# Mutating a minibinder against a Bacteroidota single-stranded DNA-binding protein

The target is a single-stranded DNA-binding protein from Bacteroidota.

Target sequence: MIMNTVKNKVQLVGNVGMTPELRDFNNGRKVARFSIATHDYYKNAAGERVQQTHWFMVVAWNGLADTAMEKLQQKGTEVAVNGKLISRSYQDKNGQKRTMVEVLAGELLLVEDEAKAQVNS

Starting binder sequence: DEEEIYKDELVDLYYELKNVVKQEDEEINDDVLDTLLYDIDIALDKLKKATDDPDMKKAIDIVMKVINNVDDDSEKIALIKIAILAKEVLPVQ

All structures and outcomes here are computed predictions, with nothing measured in the lab.

## Trial 1: E16D and D71E

In the binder's first helix, Glu16 forms a salt bridge with target Arg88 and packs against Arg88 and Tyr90. Binder Asp71 lies in a loop with no persistent target contact. Against the parent sequence (the best design so far, here the starting one), the E16D/D71E variant is predicted to bind more weakly.

The variant has no reliable docked position. Aspartate keeps the charge but may be too short to reach Arg88, although D71E could also contribute. Neither mutation is kept.

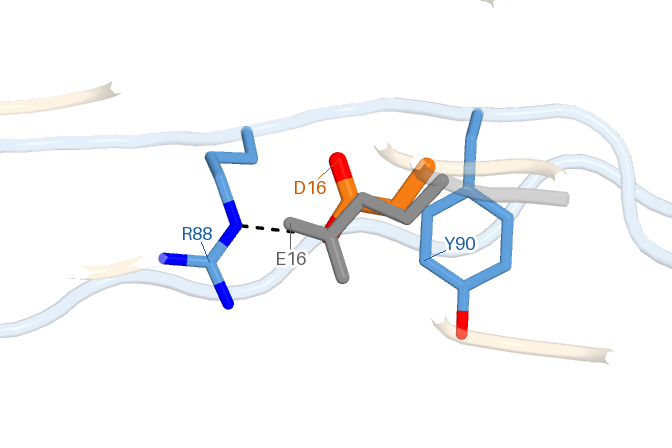
E16D near target Arg88 and Tyr90, with the old side chain in gray, the new one in orange and target residues in blue. Throughout, dashed lines are the polar contacts of just the one model drawn; the text goes by what most predictions agree on, which may be fewer bonds.

## Trial 2: V32H

Binder Val32, in the second helix, rests against target Arg88. Following V32H, the binder is expected to hold the target less tightly than the parent sequence does.

No convincing complex emerges. A bulkier, more polar ring may fit poorly where valine lies against the arginine. Val32 stays.

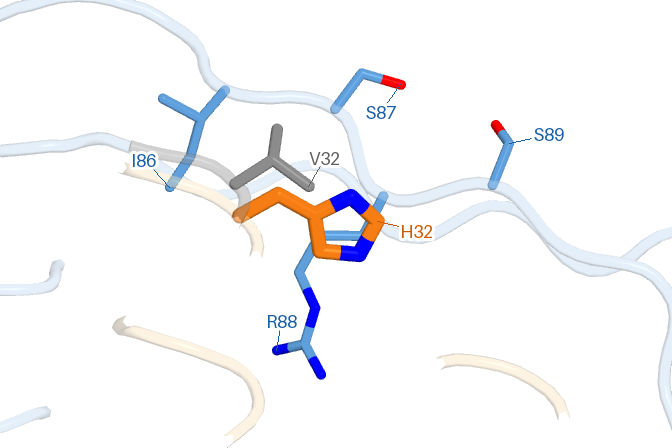
V32H beside target Ile86, Ser87, Arg88 and Ser89.

## Trial 3: E16Y and N68H

E16Y replaces the binder glutamate that pairs with target Arg88 and lies against Tyr90. N68H changes a third-helix residue that only grazes target Phe25, Asn26 and Asn27. Predicted affinity following these mutations turns out lower.

The binder's placement becomes uncertain. Tyrosine cannot form the salt bridge, so this trial and the first both fit a need for a long acidic side chain at position 16, though neither isolates it. Both mutations are dropped.

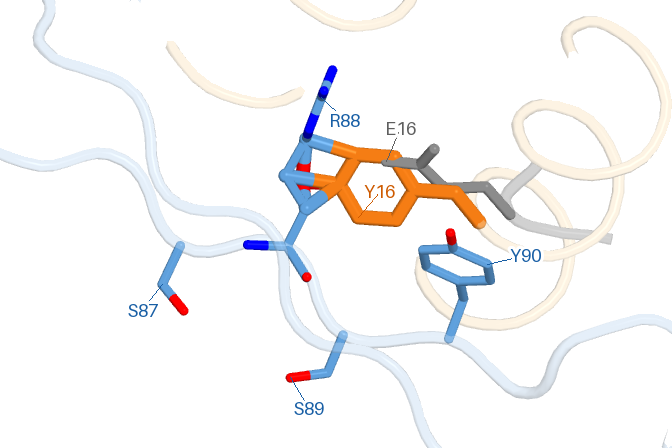
E16Y alongside target Ser87, Arg88, Ser89 and Tyr90.

## Trial 4: L13I and Y38T

Leu13, in the binder's first helix, only brushes target Arg88. Tyr38, in the second, spreads across target Arg23, Phe25, Val31, Arg33 and Trp61. Set against the parent sequence, the L13I/Y38T variant is the weaker binder in the prediction.

There is no trustworthy arrangement to inspect. Threonine's hydroxyl may be unwelcome on a partly hydrophobic patch, or the branched isoleucine may disturb the first helix. The parent sequence is unchanged.

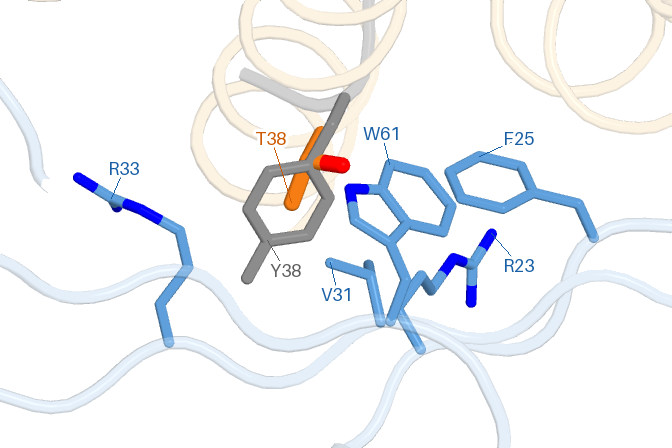
Y38T among target Arg23, Phe25, Val31, Arg33 and Trp61.

## Trial 5: Y15H

Binder Tyr15, in the first helix, packs against target Tyr90, Asp92 and Lys93, where a strand runs into a loop. Following Y15H, the binder is predicted to bind less tightly.

The variant does not settle into a dependable position. Histidine's smaller, more polar ring probably covers this surface less well. Tyr15 is retained.

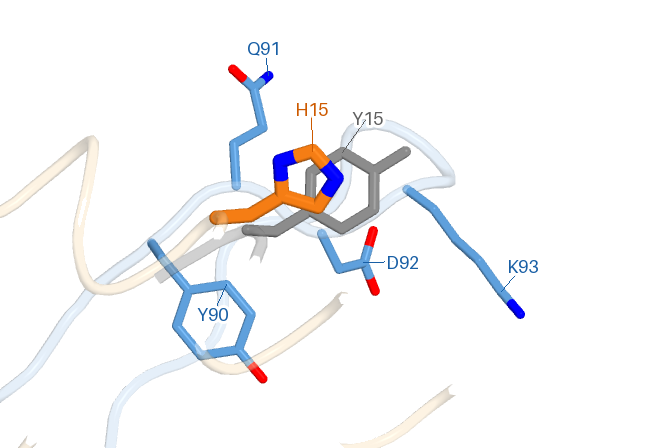
Y15H, overlaid on the earlier design's pose, near target Tyr90, Gln91, Asp92 and Lys93.

## Trial 6: Y15F and L36N

Y15F removes the hydroxyl from the binder ring that lies against target Tyr90, Asp92 and Lys93. L36N changes a second-helix leucine with only a glancing contact to target Arg88. Computed affinity following the pair comes out lower.

Again the docking is uncertain. The tyrosine hydroxyl may matter, or asparagine, a polar residue and poor helix former, may unsettle the binder's fold. The effects cannot be separated, and neither mutation is kept.

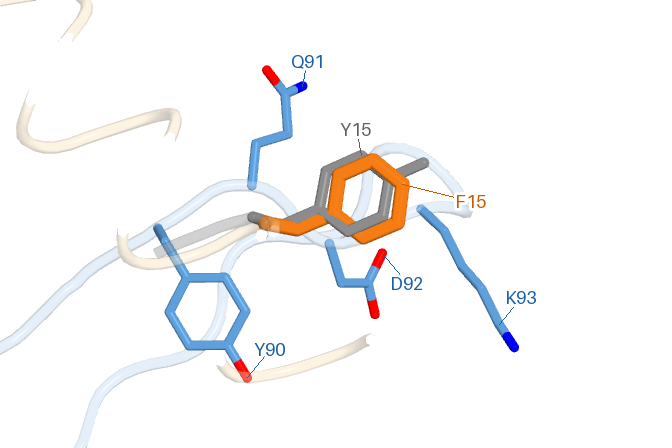
Y15F, superimposed on the earlier design's pose, beside target Tyr90, Gln91, Asp92 and Lys93.

## Trial 7: T35S

Thr35, in the binder's second helix, packs against target Arg88. Compared with the parent sequence, the T35S variant is expected to bind more weakly.

The prediction cannot place it with confidence. Serine keeps the hydroxyl but lacks threonine's methyl group, which suggests that this small piece of packing matters. Thr35 stays.

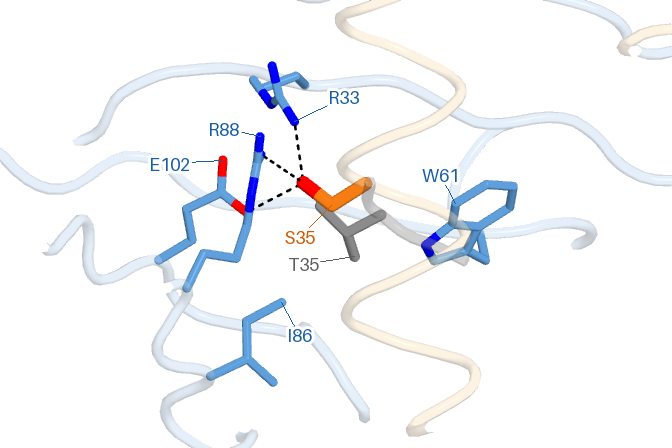
T35S with target Arg33, Trp61, Ile86, Arg88 and Glu102.

## Trial 8: Y38V

Binder Tyr38 still covers target Arg23, Phe25, Val31, Arg33 and Trp61. Following Y38V, the binder is predicted to bind the target more tightly.

Val38 packs on a smaller area, target Val31 and Trp61. Elsewhere, binder Asp31 gains packing against target Ile86, and binder Thr35 gains hydrogen bonds to target Arg88, including through its backbone. A compact hydrophobic side chain may let the helix seat better. Threonine has a similar shape but is polar, which could explain trial 4, although L13I clouds that comparison. Y38V joins the parent sequence.

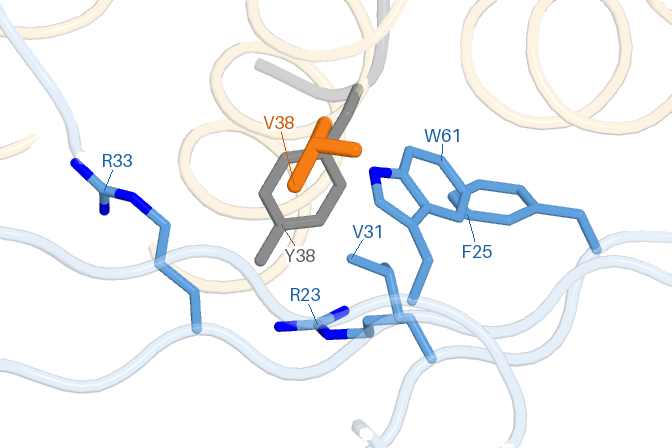
Y38V facing target Arg23, Phe25, Val31, Arg33 and Trp61.

## Trial 9: N68S

In the updated parent sequence, Asn68 of the binder's third helix makes a backbone-to-backbone hydrogen bond with target Asn26. Predicted affinity following N68S turns out much higher.

Ser68 makes only fleeting contact with target Phe25, Asn26 and Asn27, and binder Lys46 now sits near the like-charged target Arg33. These contacts do not explain the gain. A smaller side chain may simply be easier to accommodate here. N68S is carried forward.

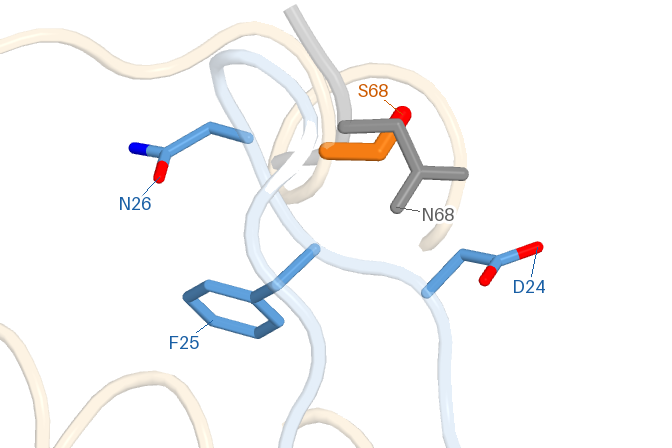
N68S next to target Asp24, Phe25 and Asn26.

## Trial 10: D39G

Asp39, in the binder's second helix, forms salt bridges with target Arg33 and Arg88, while also lying near the negatively charged Glu102. Relative to the parent sequence, the D39G variant is modelled as a weaker binder.

Gly39 hardly reaches Arg33, and its position no longer supplies any salt bridge. That loss probably outweighs any relief of repulsion from Glu102, and glycine may also loosen the helix. Asp39 remains.

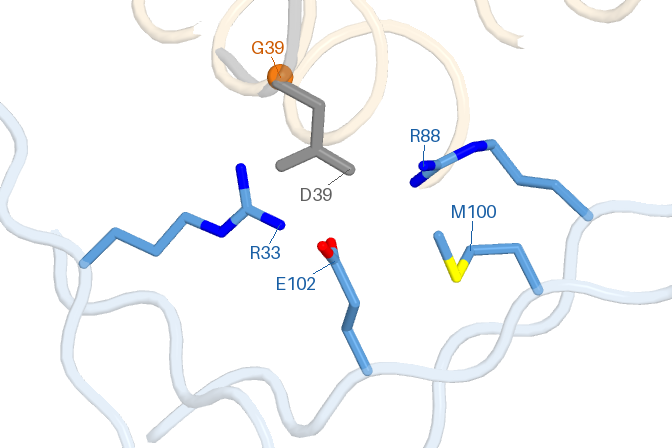
D39G near target Arg33, Arg88, Met100 and Glu102.

## Trial 11: D45S

Further along the second helix, binder Asp45 packs against and forms a salt bridge with target Arg23, close to the like-charged Glu21. Following D45S, the binder is expected to bind about as tightly as the parent sequence.

Ser45 hydrogen-bonds to Arg23. Giving up both an attraction and a repulsion may roughly balance out. With no clear gain, D45S is not adopted.

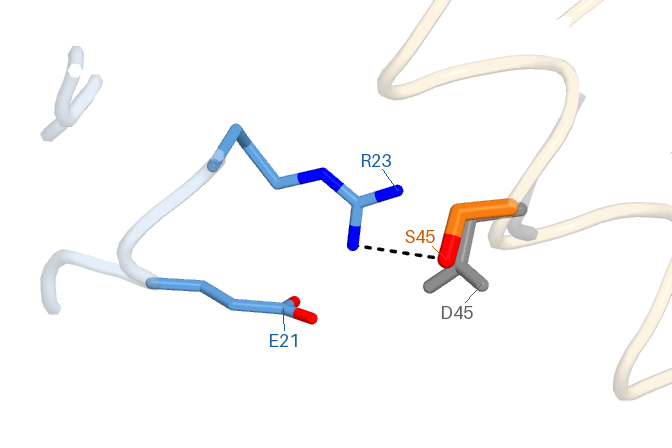
D45S beside target Glu21 and Arg23.

## Trial 12: N19E and K46H

Asn19, in the binder's first helix, hydrogen-bonds to the backbone of target Ser89 and packs against Tyr90. Lys46, in the second helix, lies near the positively charged target Arg33. Computed affinity following N19E and K46H comes out higher.

Glu19 keeps the Tyr90 packing but loses the hydrogen bond, while His46 just skims target Glu21. Binder Thr35 also loses a contact with target Ile86. Removing a positive charge near Arg33 may help, as may making the binder more acidic against an arginine-rich surface, but neither mutation can be credited alone. Both enter the parent sequence.

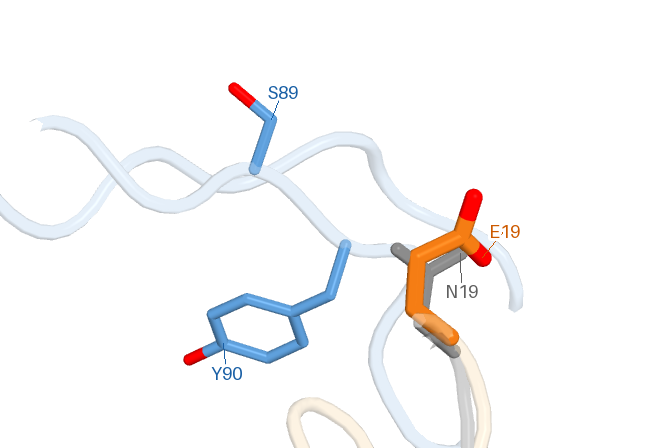
N19E against target Ser89 and Tyr90.

## Trial 13: D39N

D39N replaces the binder carboxylate that bridges target Arg33 and Arg88, near Glu102, with a neutral amide of similar size. Against the parent sequence, this variant is predicted to bind more weakly.

Asn39 hydrogen-bonds to Arg33 and Glu102, but the salt bridges are gone. Together with D39G, this suggests that the negative charge itself matters between these arginines. Asp39 is kept.

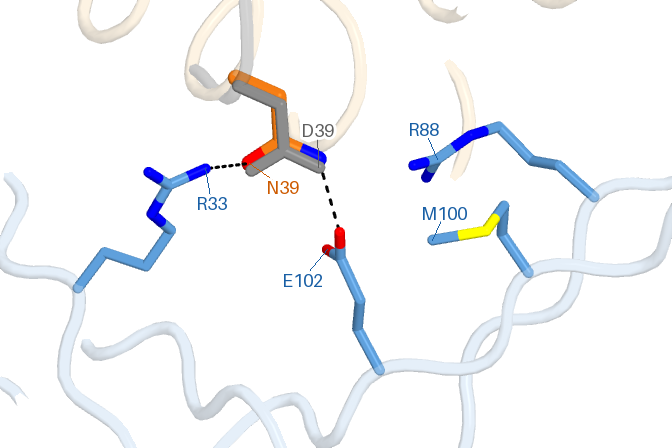
D39N among target Arg33, Arg88, Met100 and Glu102.

## Trial 14: I42F

Ile42, in the binder's second helix, lies against target Arg23 and Arg33. Following I42F, the binder is expected to hold the target about as tightly as before.

Phe42 keeps that packing and extends it to target Glu21 and Val31. Binder Val38 also picks up contact with target Arg33, and binder Asp41 with target Arg23. The site appears to have room for a ring, but the extra contact brings no clear predicted benefit. Ile42 stays.

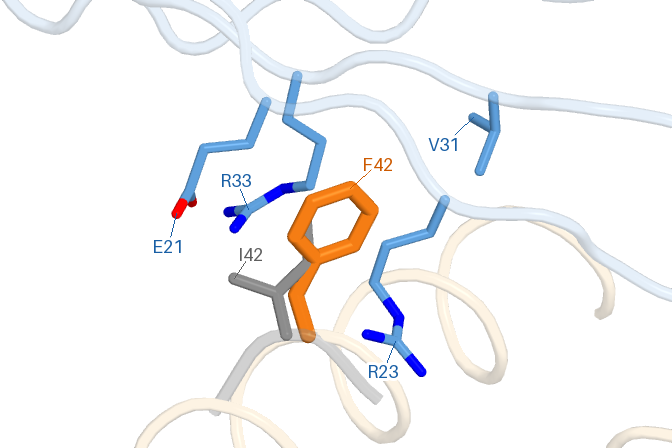
I42F with target Glu21, Arg23, Val31 and Arg33.

## Trial 15: D30K and T35M

Both positions lie in the binder's second helix. Asp30 has no lasting target contact, whereas Thr35 hydrogen-bonds to target Arg88. Predicted affinity following D30K and T35M turns out much lower.

Lys30 also stays clear of the target. Met35 packs against target Val59, Ile86 and Glu102 but loses the hydrogen bond, and binder Leu36 loses its packing on Arg88. A disturbed fit around that arginine is a plausible cause, though the charge reversal at position 30 may contribute. Both mutations are discarded.

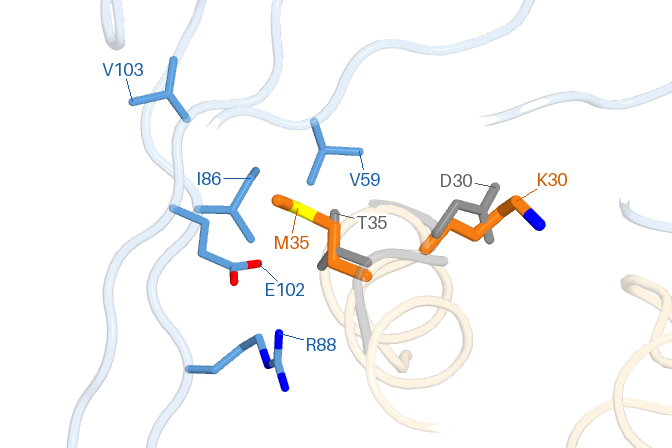
T35M, from the D30K/T35M variant, near target Val59, Ile86, Arg88, Glu102 and Val103.

## Trial 16: T35I

T35I alone replaces the binder threonine that hydrogen-bonds to target Arg88. Compared with the parent sequence, the variant is predicted to bind far more weakly.

Ile35 packs against target Val59, Ile86 and Arg88, without the hydrogen bond. Binder Leu36 loses contact with target Arg88, and binder Ile42 with target Arg33. New hydrogen bonds from binder Ser68 and Asn69 to target Asn26, and a salt bridge from binder Asp72 to target Arg29, do not appear to compensate.

Taken with serine and methionine, this suggests that position 35 needs both threonine's compact branched shape and its hydroxyl. Thr35 is retained.

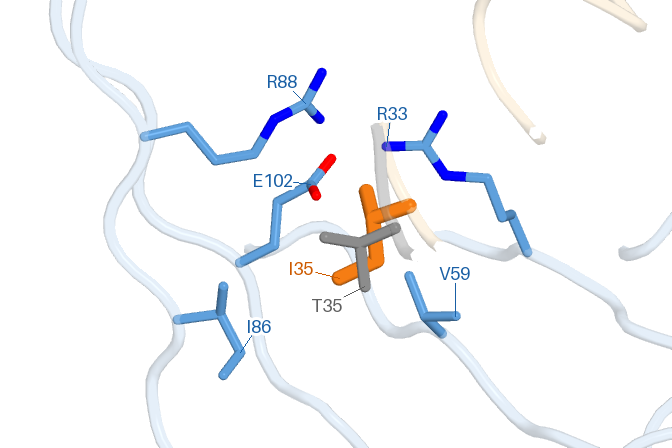
T35I among target Arg33, Val59, Ile86, Arg88 and Glu102.

## Trial 17: D34G

Asp34, in the binder's second helix, forms a salt bridge with target Arg29 and packs against Trp61. Following D34G, the binder is expected to bind the target less tightly.

Gly34 makes only marginal contact with Trp61, while binder Ser68 gains a backbone-to-backbone hydrogen bond with target Asn26. The lost salt bridge and packing, perhaps with a more flexible helix, likely account for the decline. Asp34 stays.

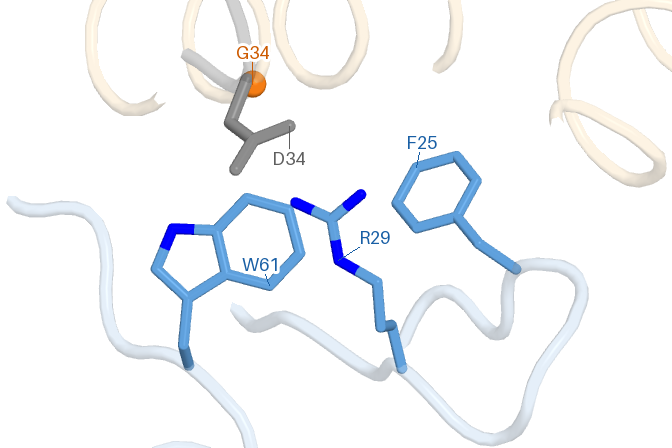
D34G beside target Phe25, Arg29 and Trp61.

## The resulting design

The best design carries N19E, Y38V, K46H and N68S. Its interface is modelled with confidence, and it is predicted to bind far better than the starting design.

Final binder sequence: DEEEIYKDELVDLYYELKEVVKQEDEEINDDVLDTLLVDIDIALDHLKKATDDPDMKKAIDIVMKVISNVDDDSEKIALIKIAILAKEVLPVQ

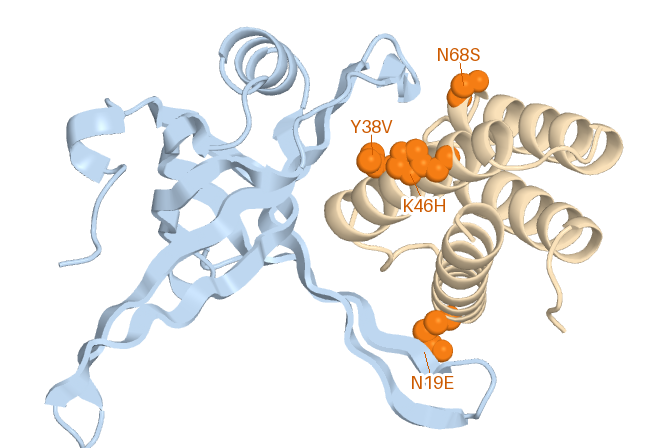
The whole final complex, with the target in pale blue, the binder in pale orange and side chains that differ from the start as orange spheres.

## What this target wants from a binder

The predictions favor an acidic helix laid across the target's arginine-rich strands. Binder Asp39 pairs with target Arg33 and Arg88, and binder Asp34 with target Arg29; removing either side chain lowers predicted affinity. Binder Asp31 and Asp41 pair with target Lys84 and Arg23 respectively, but are untested. Position 45 accepts serine as well as aspartate.

Between these charges, fit seems to matter more than the amount of contact. The predictions favor threonine at binder position 35 and valine at 32, both against target Arg88, and a compact hydrophobic valine at 38 against target Phe25, Val31 and Trp61. Position 42 accepts isoleucine or phenylalanine.

On the binder's first helix, the favored residues are Tyr15 against target Tyr90, Asp92 and Lys93, and probably Glu16 reaching target Arg88. Serine is preferred to asparagine at binder position 68, for reasons the contacts leave unclear, and Glu19 and His46 are supported only as a pair.

The predictions argue against glycine at binder positions 34 and 39, a neutral amide at 39, histidine at 15 or 32, and serine or larger hydrophobic residues at 35.